# Substitutions in a nanobody designed against ribosomal protein bS20

Target, bacterial small ribosomal subunit protein bS20: MPRIKSQIARLKTNQRDNVVNKTRKSQLKTAIKKFEAVLATNNKDEILKATKQVESVIDSTARTGTIHRNKASRTKSRIQKQINKIMGAK

Starting nanobody (VHH, 125 residues): EVQLVESGGGVVQPGRSLRLSCAASGFTYSFYSMHWVRQAPGKGLEWIGNIYYDEPAYYNPSLKSLVTISRDDSTNTLYLQMNSLRAEDTAIYYCARDLFPFGYDPGELDLFDSWGKGTLVTVSS

Folding the sequences together gives this model.
Amino acid sequence: MPRIKSQIARLKTNQRDNVVNKTRKSQLKTAIKKFEAVLATNNKDEILKATKQVESVIDSTARTGTIHRNKASRTKSRIQKQINKIMGAK
Amino acid sequence: EVQLVESGGGVVQPGRSLRLSCAASGFTYSFYSMHWVRQAPGKGLEWIGNIYYDEPAYYNPSLKSLVTISRDDSTNTLYLQMNSLRAEDTAIYYCARDLFPFGYDPGELDLFDSWGKGTLVTVSS
Repeated sequence: MPRIKSQIARLKTNQRDNVVNKTRKSQLKTAIKKFEAVLATNNKDEILKATKQVESVIDSTARTGTIHRNKASRTKSRIQKQINKIMGAK
Repeated sequence: EVQLVESGGGVVQPGRSLRLSCAASGFTYSFYSMHWVRQAPGKGLEWIGNIYYDEPAYYNPSLKSLVTISRDDSTNTLYLQMNSLRAEDTAIYYCARDLFPFGYDPGELDLFDSWGKGTLVTVSS
């Protein structure tokens, strides 16, 4: 089972990754997971506040080059799609 | 508890079609990209494709003529439609959830945090 993962994921990009990029990726993962939890509450005020926070982290992560700007834009678009779904249903 | 349960596998004749289902629970389904992956006997894992809420599916180019991925977010269900099945399509088929909500996207298998147990498809004449 692990052969494909080891070959693709090990595409020597990990050989260039450094501790700073690992820390920034972890911060992004934490922010996105926290935002997911806030979305699940369906509390509009909390969602609006958390949206500003998570978008700021996404933009900062893209600005430092930790993730490609296309990935940041796609993630924000998908977040907005989820917000529209929640806000439109209520 | 994230749970993914595949169904619909079985023995089918070559040339026939089969639709697999994956029932998801324990998480907010629409937030996540969902993937199909298969493993033929004695082979490694092969990524089939993925799909995010309200977006077109993306496919492994070598398989795109065989498969269609869809999802029904009202029932938390992922589907894989396979057509014109061949003996080489014999495999265990797994559904998997992307590690990150909101479309962490490149289809790398190391980025899936939850997998189903798989459903066996045997294509036999």

The site is a largely basic, helical surface. Target Lys29, Lys33, Lys71, Arg78, Lys81 and Lys85 accompany a hydrophobic patch of Ile32, Phe35, Leu39 and Ile79, with Glu36 and Gln82 offering hydrogen bonds. Numbering is sequential along each chain and follows no antibody scheme.

All structures and outcomes are computed, and none has experimental support. Each variant is made from, and compared with, the best design so far, called the template. Substitutions are always in the binder.

## 1. Tyr32 to Glu and Glu55 to Gly

In CDR1, Tyr32 hydrogen-bonds to target Lys33 and Glu36. In CDR2, Glu55 forms salt bridges with target Arg78 and Lys81. As far as predicted binding goes, the pair is strongly detrimental. The variant cannot be placed reliably. Repulsion from target Glu36 and removal of the bridging carboxylate are both plausible causes.

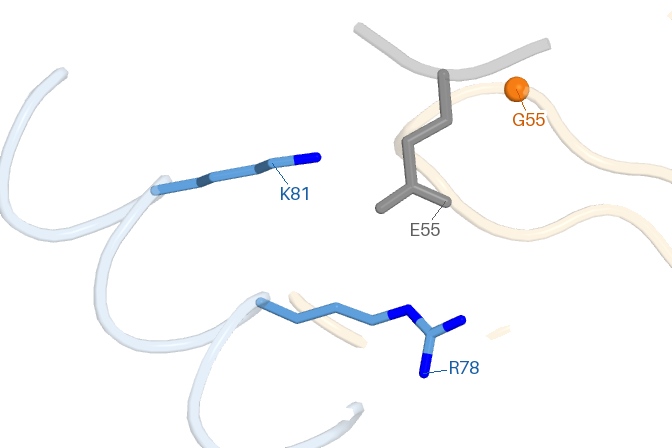
Glu55 to Gly, with the old side chain in gray, the new residue in orange, and target Arg78 and Lys81 in blue. Throughout, dashed lines are the polar contacts of just the one model drawn; the text goes by what most predictions agree on, which may be fewer bonds.

## 2. Pro56 to Gly and Phe112 to Leu

Neither Pro56 (CDR2) nor Phe112 (CDR3) touches the target consistently. The modelled effect is a severe impairment, and no dependable binding orientation emerges. Contacts do not explain this, although either original residue may help shape its loop.

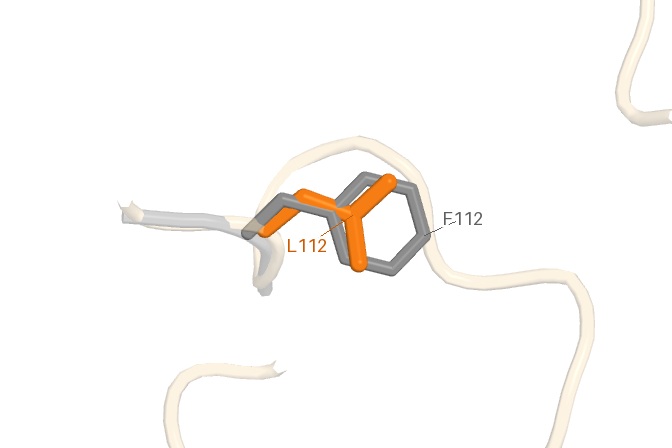
Phe112 to Leu, laid onto the template's pose, with no target residue near enough to draw.

## 3. Tyr32 to Asp and Leu109 to Asp

Tyr32 bonds to target Lys33 and Glu36, while Leu109 (CDR3) rests against target Ile4. Introducing both aspartates sharply lowers predicted affinity, and the geometry of the complex becomes uncertain. As in variant 1, an acid at position 32 may be repelled by target Glu36, despite the target's overall positive charge.

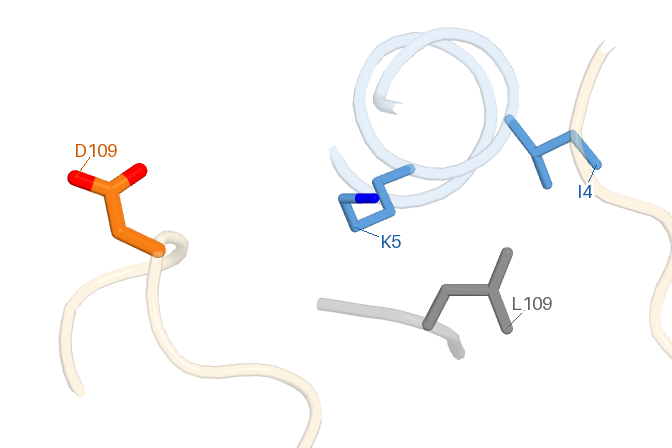
Leu109 to Asp, laid onto the template's pose, with target Ile4 and Lys5.

## 4. Tyr53 to Glu

Tyr53 (CDR2) lies against target Lys81 and Lys85. The net result is poorer predicted binding. The binder shifts, and Glu53 forms salt bridges with both lysines and a hydrogen bond to target Gln82. A ring covering the lysines' hydrocarbon stems may be worth more than exposed ion pairs, which compete with water.

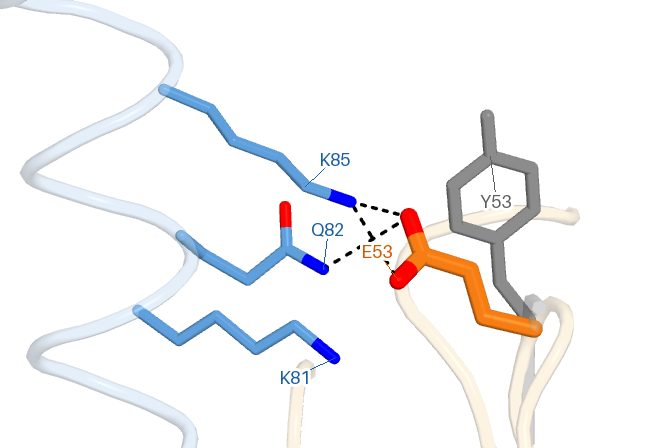
Tyr53 to Glu in the variant's pose, with target Lys81, Gln82 and Lys85.

## 5. Ser30 to Gly and Gly103 to Ile

Ser30 (CDR1) and Gly103 (CDR3) make backbone hydrogen bonds to target Gln82 and Arg78, respectively. The prediction classes this variant as affinity-reducing. Gly30 keeps its bond, but Ile103 has no lasting contact, and a new salt bridge from binder Asp105 to target Lys71 does not compensate. A branched side chain may disfavor the backbone shape that reaches Arg78.

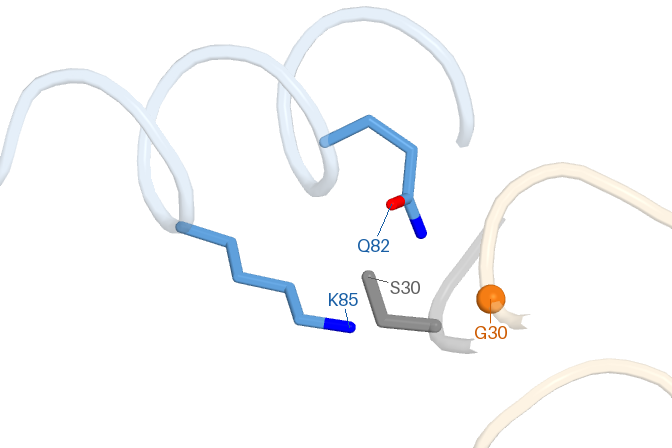
Ser30 to Gly, with target Gln82 and Lys85.

## 6. Phe31 to Leu and Tyr53 to Lys

Phe31 (CDR1) contacts target Glu36, Leu39 and Gln82, and Tyr53 covers target Lys81 and Lys85. For computed binding, the pair is detrimental. Both new side chains only graze the target, and the shifted binder loses hydrogen bonds to Gln82 and a salt bridge to Lys81. Reduced aromatic packing and a positive charge among lysines could each contribute.

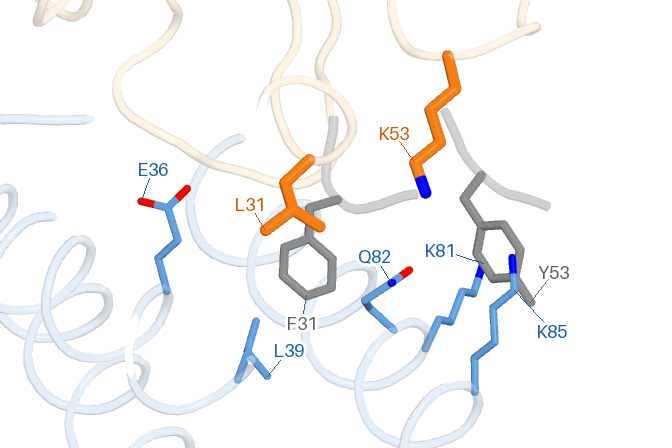
Phe31 to Leu and Tyr53 to Lys, with target Glu36, Leu39, Lys81, Gln82 and Lys85.

## 7. Leu109 to His

Leu109 makes a hydrophobic contact with target Ile4. The expected effect on binding is an impairment. His109 finds no stable partner, and the complex rearranges so that binder framework residue Trp47 meets Ile4. The more polar histidine is probably a poorer match for that aliphatic side chain.

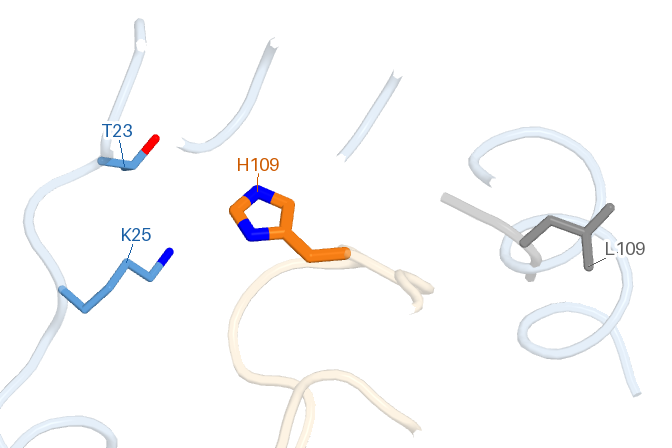
Leu109 to His in the variant's pose, with target Thr23 and Lys25.

## 8. Phe102 to Gly and Leu111 to Asp

In CDR3, Phe102 covers the target's hydrophobic patch along with Glu36 and Gln82, whereas Leu111 has no persistent contact. Introducing the pair raises predicted affinity, and this variant becomes the template.

The binder repositions. Gly102 makes backbone hydrogen bonds to target Arg74 and Thr75, Asp111 forms salt bridges with target Lys25 and Lys71, and binder Thr28 engages target Glu36. Binder Phe31 now reaches target Ile32 and Phe35, which may offset the lost ring. Close backbone approach and charge pairing probably help, but their shares cannot be separated.

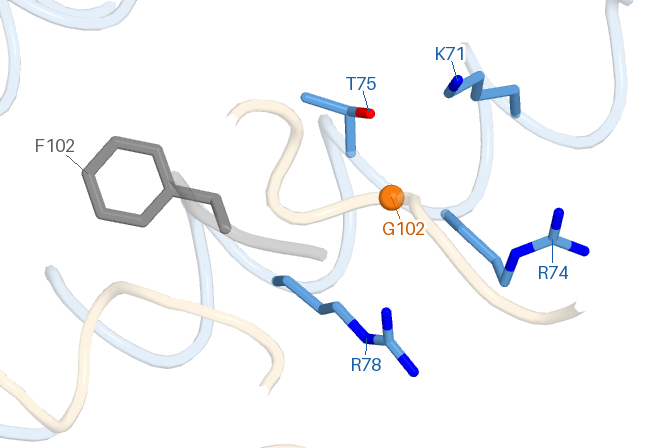
Phe102 to Gly in the variant's pose, with target Lys71, Arg74, Thr75 and Arg78.

## 9. Phe31 to Gln and Pro101 to Tyr

Phe31 sits against target Ile32, Phe35, Glu36 and Gln82. Pro101 (CDR3) touches target Ile32 and Thr75, and its backbone bonds to Arg78. The net result is much poorer predicted binding. In a shifted pose, Gln31 retains only Gln82, Tyr101 keeps its backbone bond but lies against target Leu28 and Lys71, and binder Thr28 leaves Glu36. Uncovering the hydrophobic patch is a likely cost.

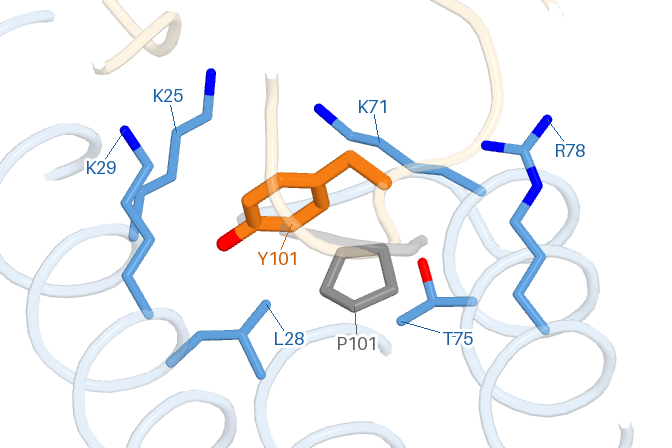
Pro101 to Tyr in the variant's pose, with target residues including Leu28, Lys71 and Arg78.

## 10. Tyr52 to Phe and Asp54 to Gly

In CDR2, Tyr52 leans on target Arg78 and hydrogen-bonds to Gln82, while the Asp54 backbone bonds to target Lys81. The variant is computed to be affinity-reducing. Phe52 stays against Arg78 but lacks the hydroxyl for Gln82, and Gly54 only brushes Lys81. CDR3 also loses backbone bonds to target Arg74 and Arg78, suggesting a wider loosening of the polar network.

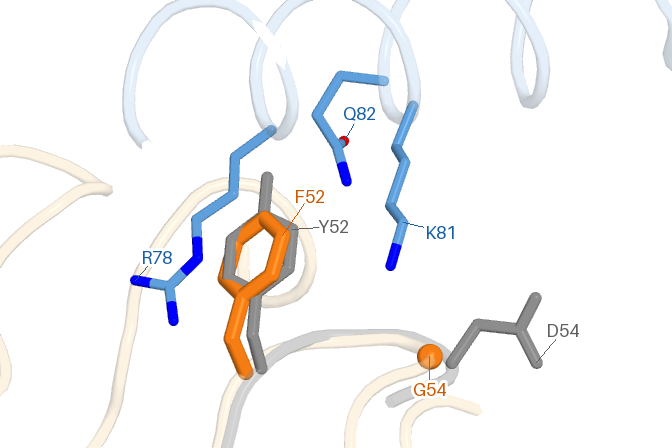
Tyr52 to Phe and Asp54 to Gly, with target Arg78, Lys81 and Gln82.

## 11. Tyr52 to Glu and Asp111 to Leu

Tyr52 engages target Arg78 and Gln82, and Asp111 pairs with target Lys25 and Lys71. In terms of modelled binding, the change is highly detrimental. Glu52 scarcely reaches Arg78, Leu111 merely rests against Lys25, and the displaced binder loses its Ser30 hydrogen bonds. The pair probably removes anchors from both CDR2 and CDR3.

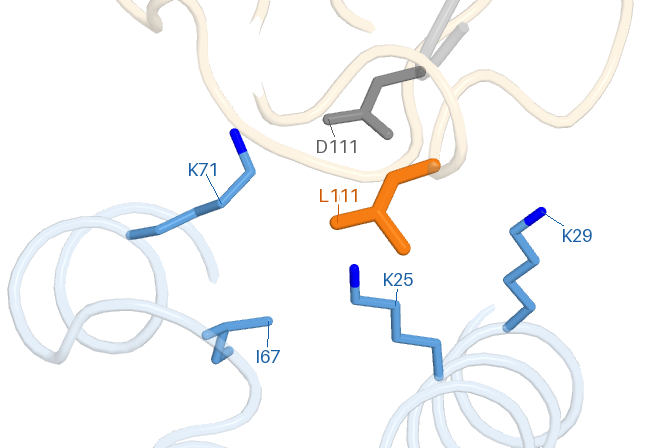
Asp111 to Leu, with target Lys25, Lys29, Ile67 and Lys71.

## 12. Phe100 to Arg and Tyr104 to Phe

In CDR3, Phe100 lies among target Lys25, Leu28, Lys29, Ile32 and Lys71, and Tyr104 rests on target Arg74. The predicted effect is a large impairment, with no trustworthy placement of the binder. Arginine among these lysines is plausibly repelled, though loss of the tyrosine hydroxyl may also matter.

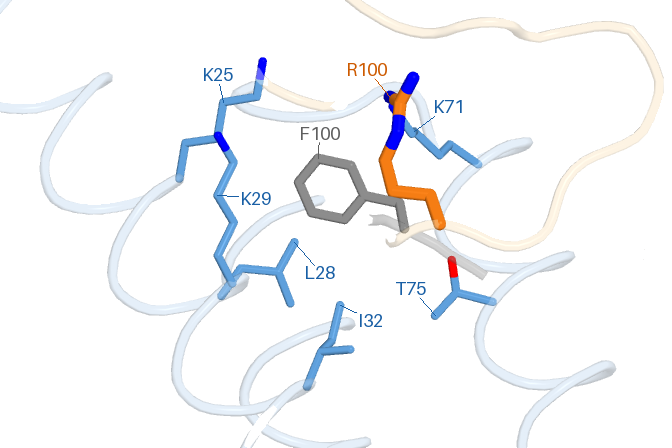
Phe100 to Arg, laid onto the template's pose, with target residues including Lys25, Lys29 and Lys71.

## 13. Pro101 to Tyr and Asp111 to Trp

Pro101 contacts target Ile32, Thr75 and Arg78, and Asp111 bridges target Lys25 and Lys71. Introducing these aromatics lowers expected affinity. Tyr101 reaches target Ile32, Phe35 and Ile79, and Trp111 spreads over target Lys25, Leu28, Lys29 and Ile67. The added packing apparently fails to repay the lost salt bridges and the separation of binder Thr28 from target Glu36.

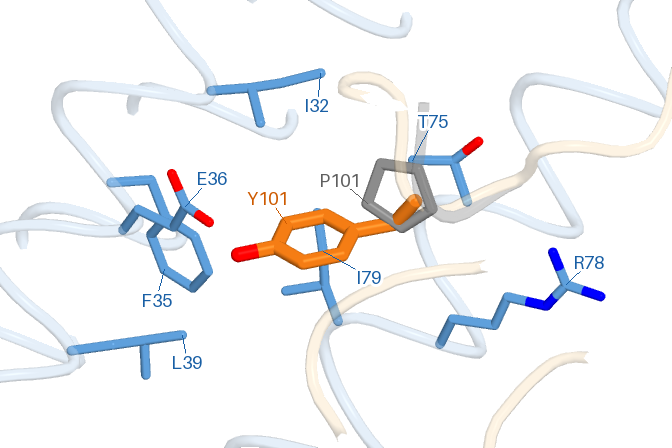
Pro101 to Tyr, with target residues including Ile32, Phe35, Arg78 and Ile79.

## 14. Gly102 to Tyr

The Gly102 backbone bonds to target Arg74 and Thr75. Overall, predicted binding is poorer. Tyr102 exchanges those bonds for one to target Lys71 and settles against Leu28, Ile67 and Lys71, while binder Thr28 again loses target Glu36. This single substitution suggests that a close backbone approach matters more here than side-chain burial.

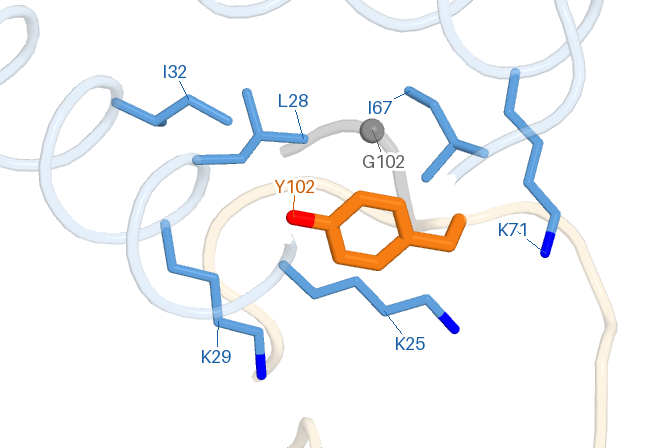
Gly102 to Tyr in the variant's pose, with target residues including Leu28, Ile67 and Lys71.

## 15. Leu99 to Gly and Phe100 to Ile

Leu99 (CDR3) touches target Lys29 and Lys33, and Phe100 contacts target Leu28, Ile32 and the surrounding lysines. The prediction classes this variant as affinity-enhancing, and it becomes the template. Gly99 makes only glancing contact, while Ile100 keeps the ring's partners except target Lys25. Binder Asp110 gains a backbone bond to Lys29, and Asp111 nestles against Lys25. Less bulk may let the loop seat more closely.

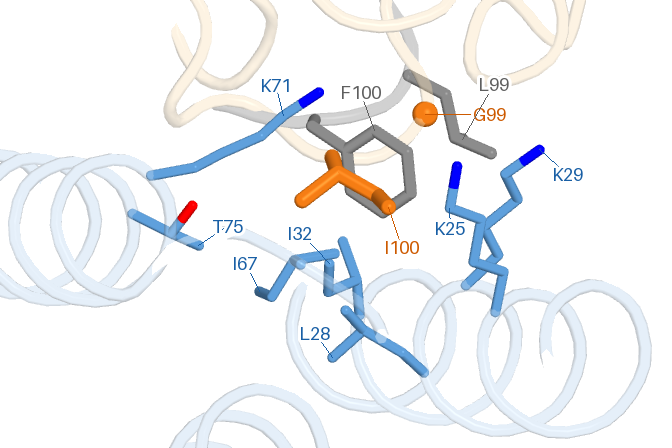
Leu99 to Gly and Phe100 to Ile, with target residues including Leu28, Lys29, Ile32 and Lys71.

## 16. Asp98 to Ser and Gly103 to His

Asp98 (CDR3) has no regular target partner, and the Gly103 backbone bonds to target Arg78. For predicted binding, the pair is strongly detrimental. Ser98 remains unengaged, His103 turns to target Ile67, Lys71 and Thr75, and binder Tyr104 leaves target Arg74. As in variant 5, a side chain at 103 may distort the loop, although a structural role for Asp98 is possible.

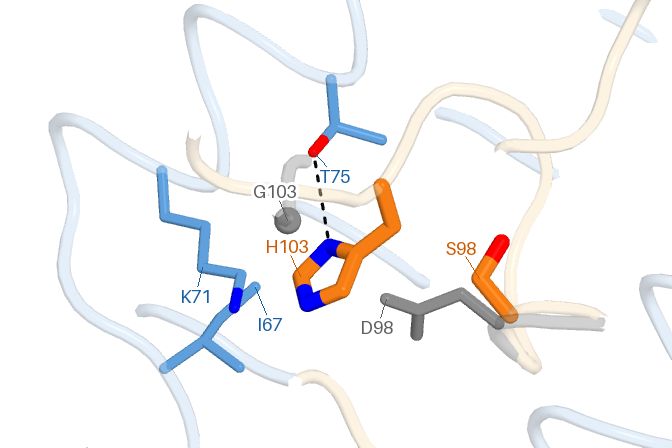
Asp98 to Ser and Gly103 to His in the variant's pose, with target Ile67, Lys71 and Thr75.

## 17. Ile100 to Leu and Gly102 to Phe

Ile100 contacts target Leu28, Lys29, Ile32 and Lys71, and Gly102 bonds to target Arg74 and Thr75. The computed effect on binding is an impairment. The pose changes as Phe102 returns to the hydrophobic patch and Leu100 moves toward target Lys33. Losing the backbone bonds at 102, and binder Thr28's hold on target Glu36, seems to outweigh the recovered packing.

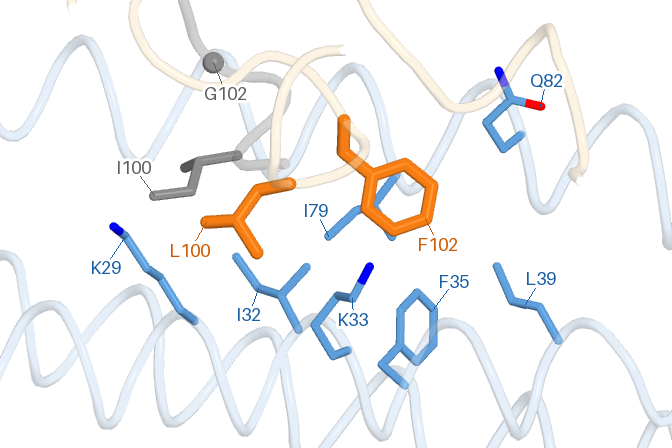
Ile100 to Leu and Gly102 to Phe in the variant's pose, with target residues including Ile32, Lys33, Phe35 and Ile79.

## 18. Pro101 to Leu

Pro101 touches target Ile32 and Thr75 and bonds through its backbone to Arg78. Introducing leucine raises predicted affinity, and the variant becomes the template. Leu101 keeps Ile32 and Arg78, while binder Ile100 trades target Ile32 for Lys25 and gains a backbone bond to Thr75. Removing proline's constraint may let the backbone fit better, despite some lost CDR1 contacts.

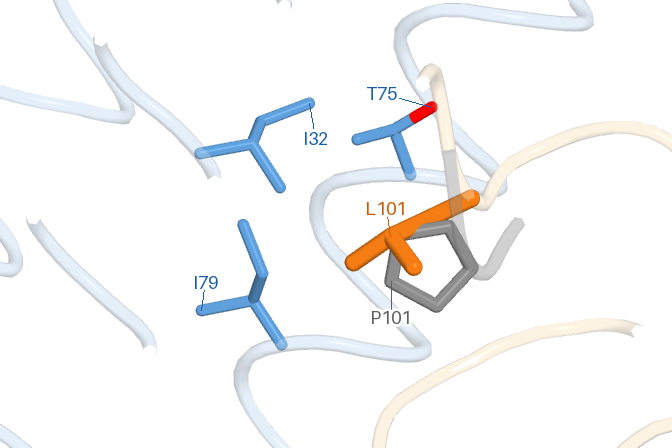
Pro101 to Leu, with target Ile32, Thr75 and Ile79.

## 19. Tyr53 to Asn and Gly99 to Leu

Tyr53 covers target Lys81 and Lys85, while Gly99 skims target Lys29 and Ile32. The net result is far poorer modelled binding. Asn53 only hydrogen-bonds to Lys85. Leu99 presses against target Lys29, Ile32 and Lys33, and binder Ile100 loses target Lys25 and Leu28. Both the missing ring and crowding in CDR3 may contribute.

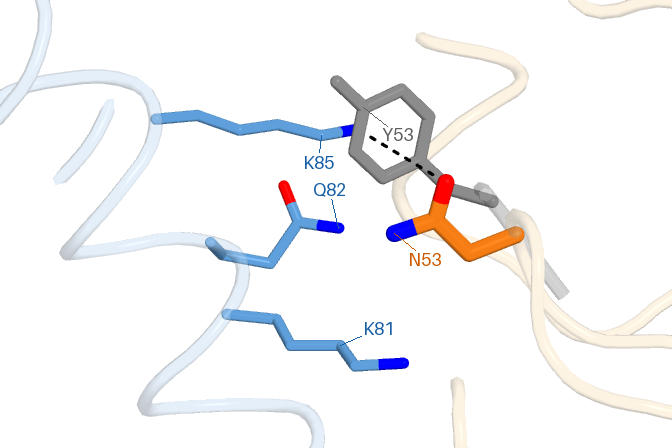
Tyr53 to Asn, with target Lys81, Gln82 and Lys85.

## Final design

The best design overall is variant 18: EVQLVESGGGVVQPGRSLRLSCAASGFTYSFYSMHWVRQAPGKGLEWIGNIYYDEPAYYNPSLKSLVTISRDDSTNTLYLQMNSLRAEDTAIYYCARDGILGGYDPGELDDFDSWGKGTLVTVSS

It carries Leu99 to Gly, Phe100 to Ile, Pro101 to Leu, Phe102 to Gly and Leu111 to Asp, all in CDR3. Its interface is modelled with confidence, and its predicted binding is far better than that of the starting design.

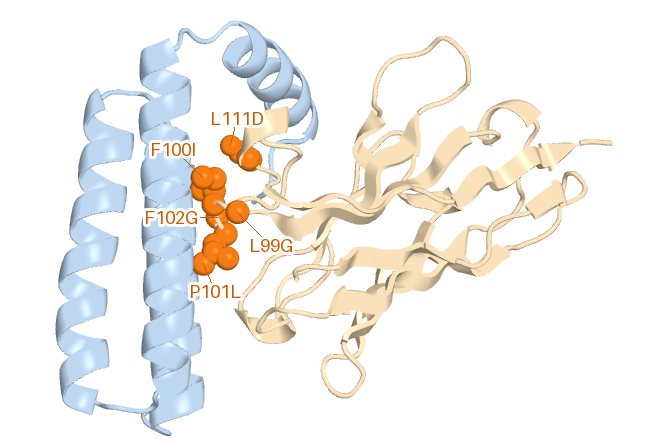
The final complex, with the target in pale blue, the binder in pale orange and side chains that differ from the start as orange spheres.

## What this target wants from a binder

The predictions favor a CDR3 that brings its backbone against target Thr75 and Arg78, with glycines at 99, 102 and 103 flanking aliphatic Ile100 and Leu101. They also favor acids facing particular basic residues: binder Glu108, Asp110 and Asp111 around target Lys25, Asp111 also at Lys71, and Glu55 at target Arg78 and Lys81.

In CDR1 and CDR2, the favored designs keep their aromatics. Phe31 covers the hydrophobic patch, Tyr32 joins Thr28 at target Glu36, Tyr52 engages target Arg78 and Gln82, and Tyr53 lies along target Lys81 and Lys85. Single substitutions support Tyr53, Leu101, Gly102 and, in the starting pose, Leu109. The other preferences rest on paired changes or modelled contacts alone.

The predictions disfavor bulk at 102 or 103, tyrosine at 101, acids near target Glu36, and positive charges among the target's lysines. Extra packing appears to be a poor trade when it displaces backbone hydrogen bonds, as does a new salt bridge that costs a well-placed ring.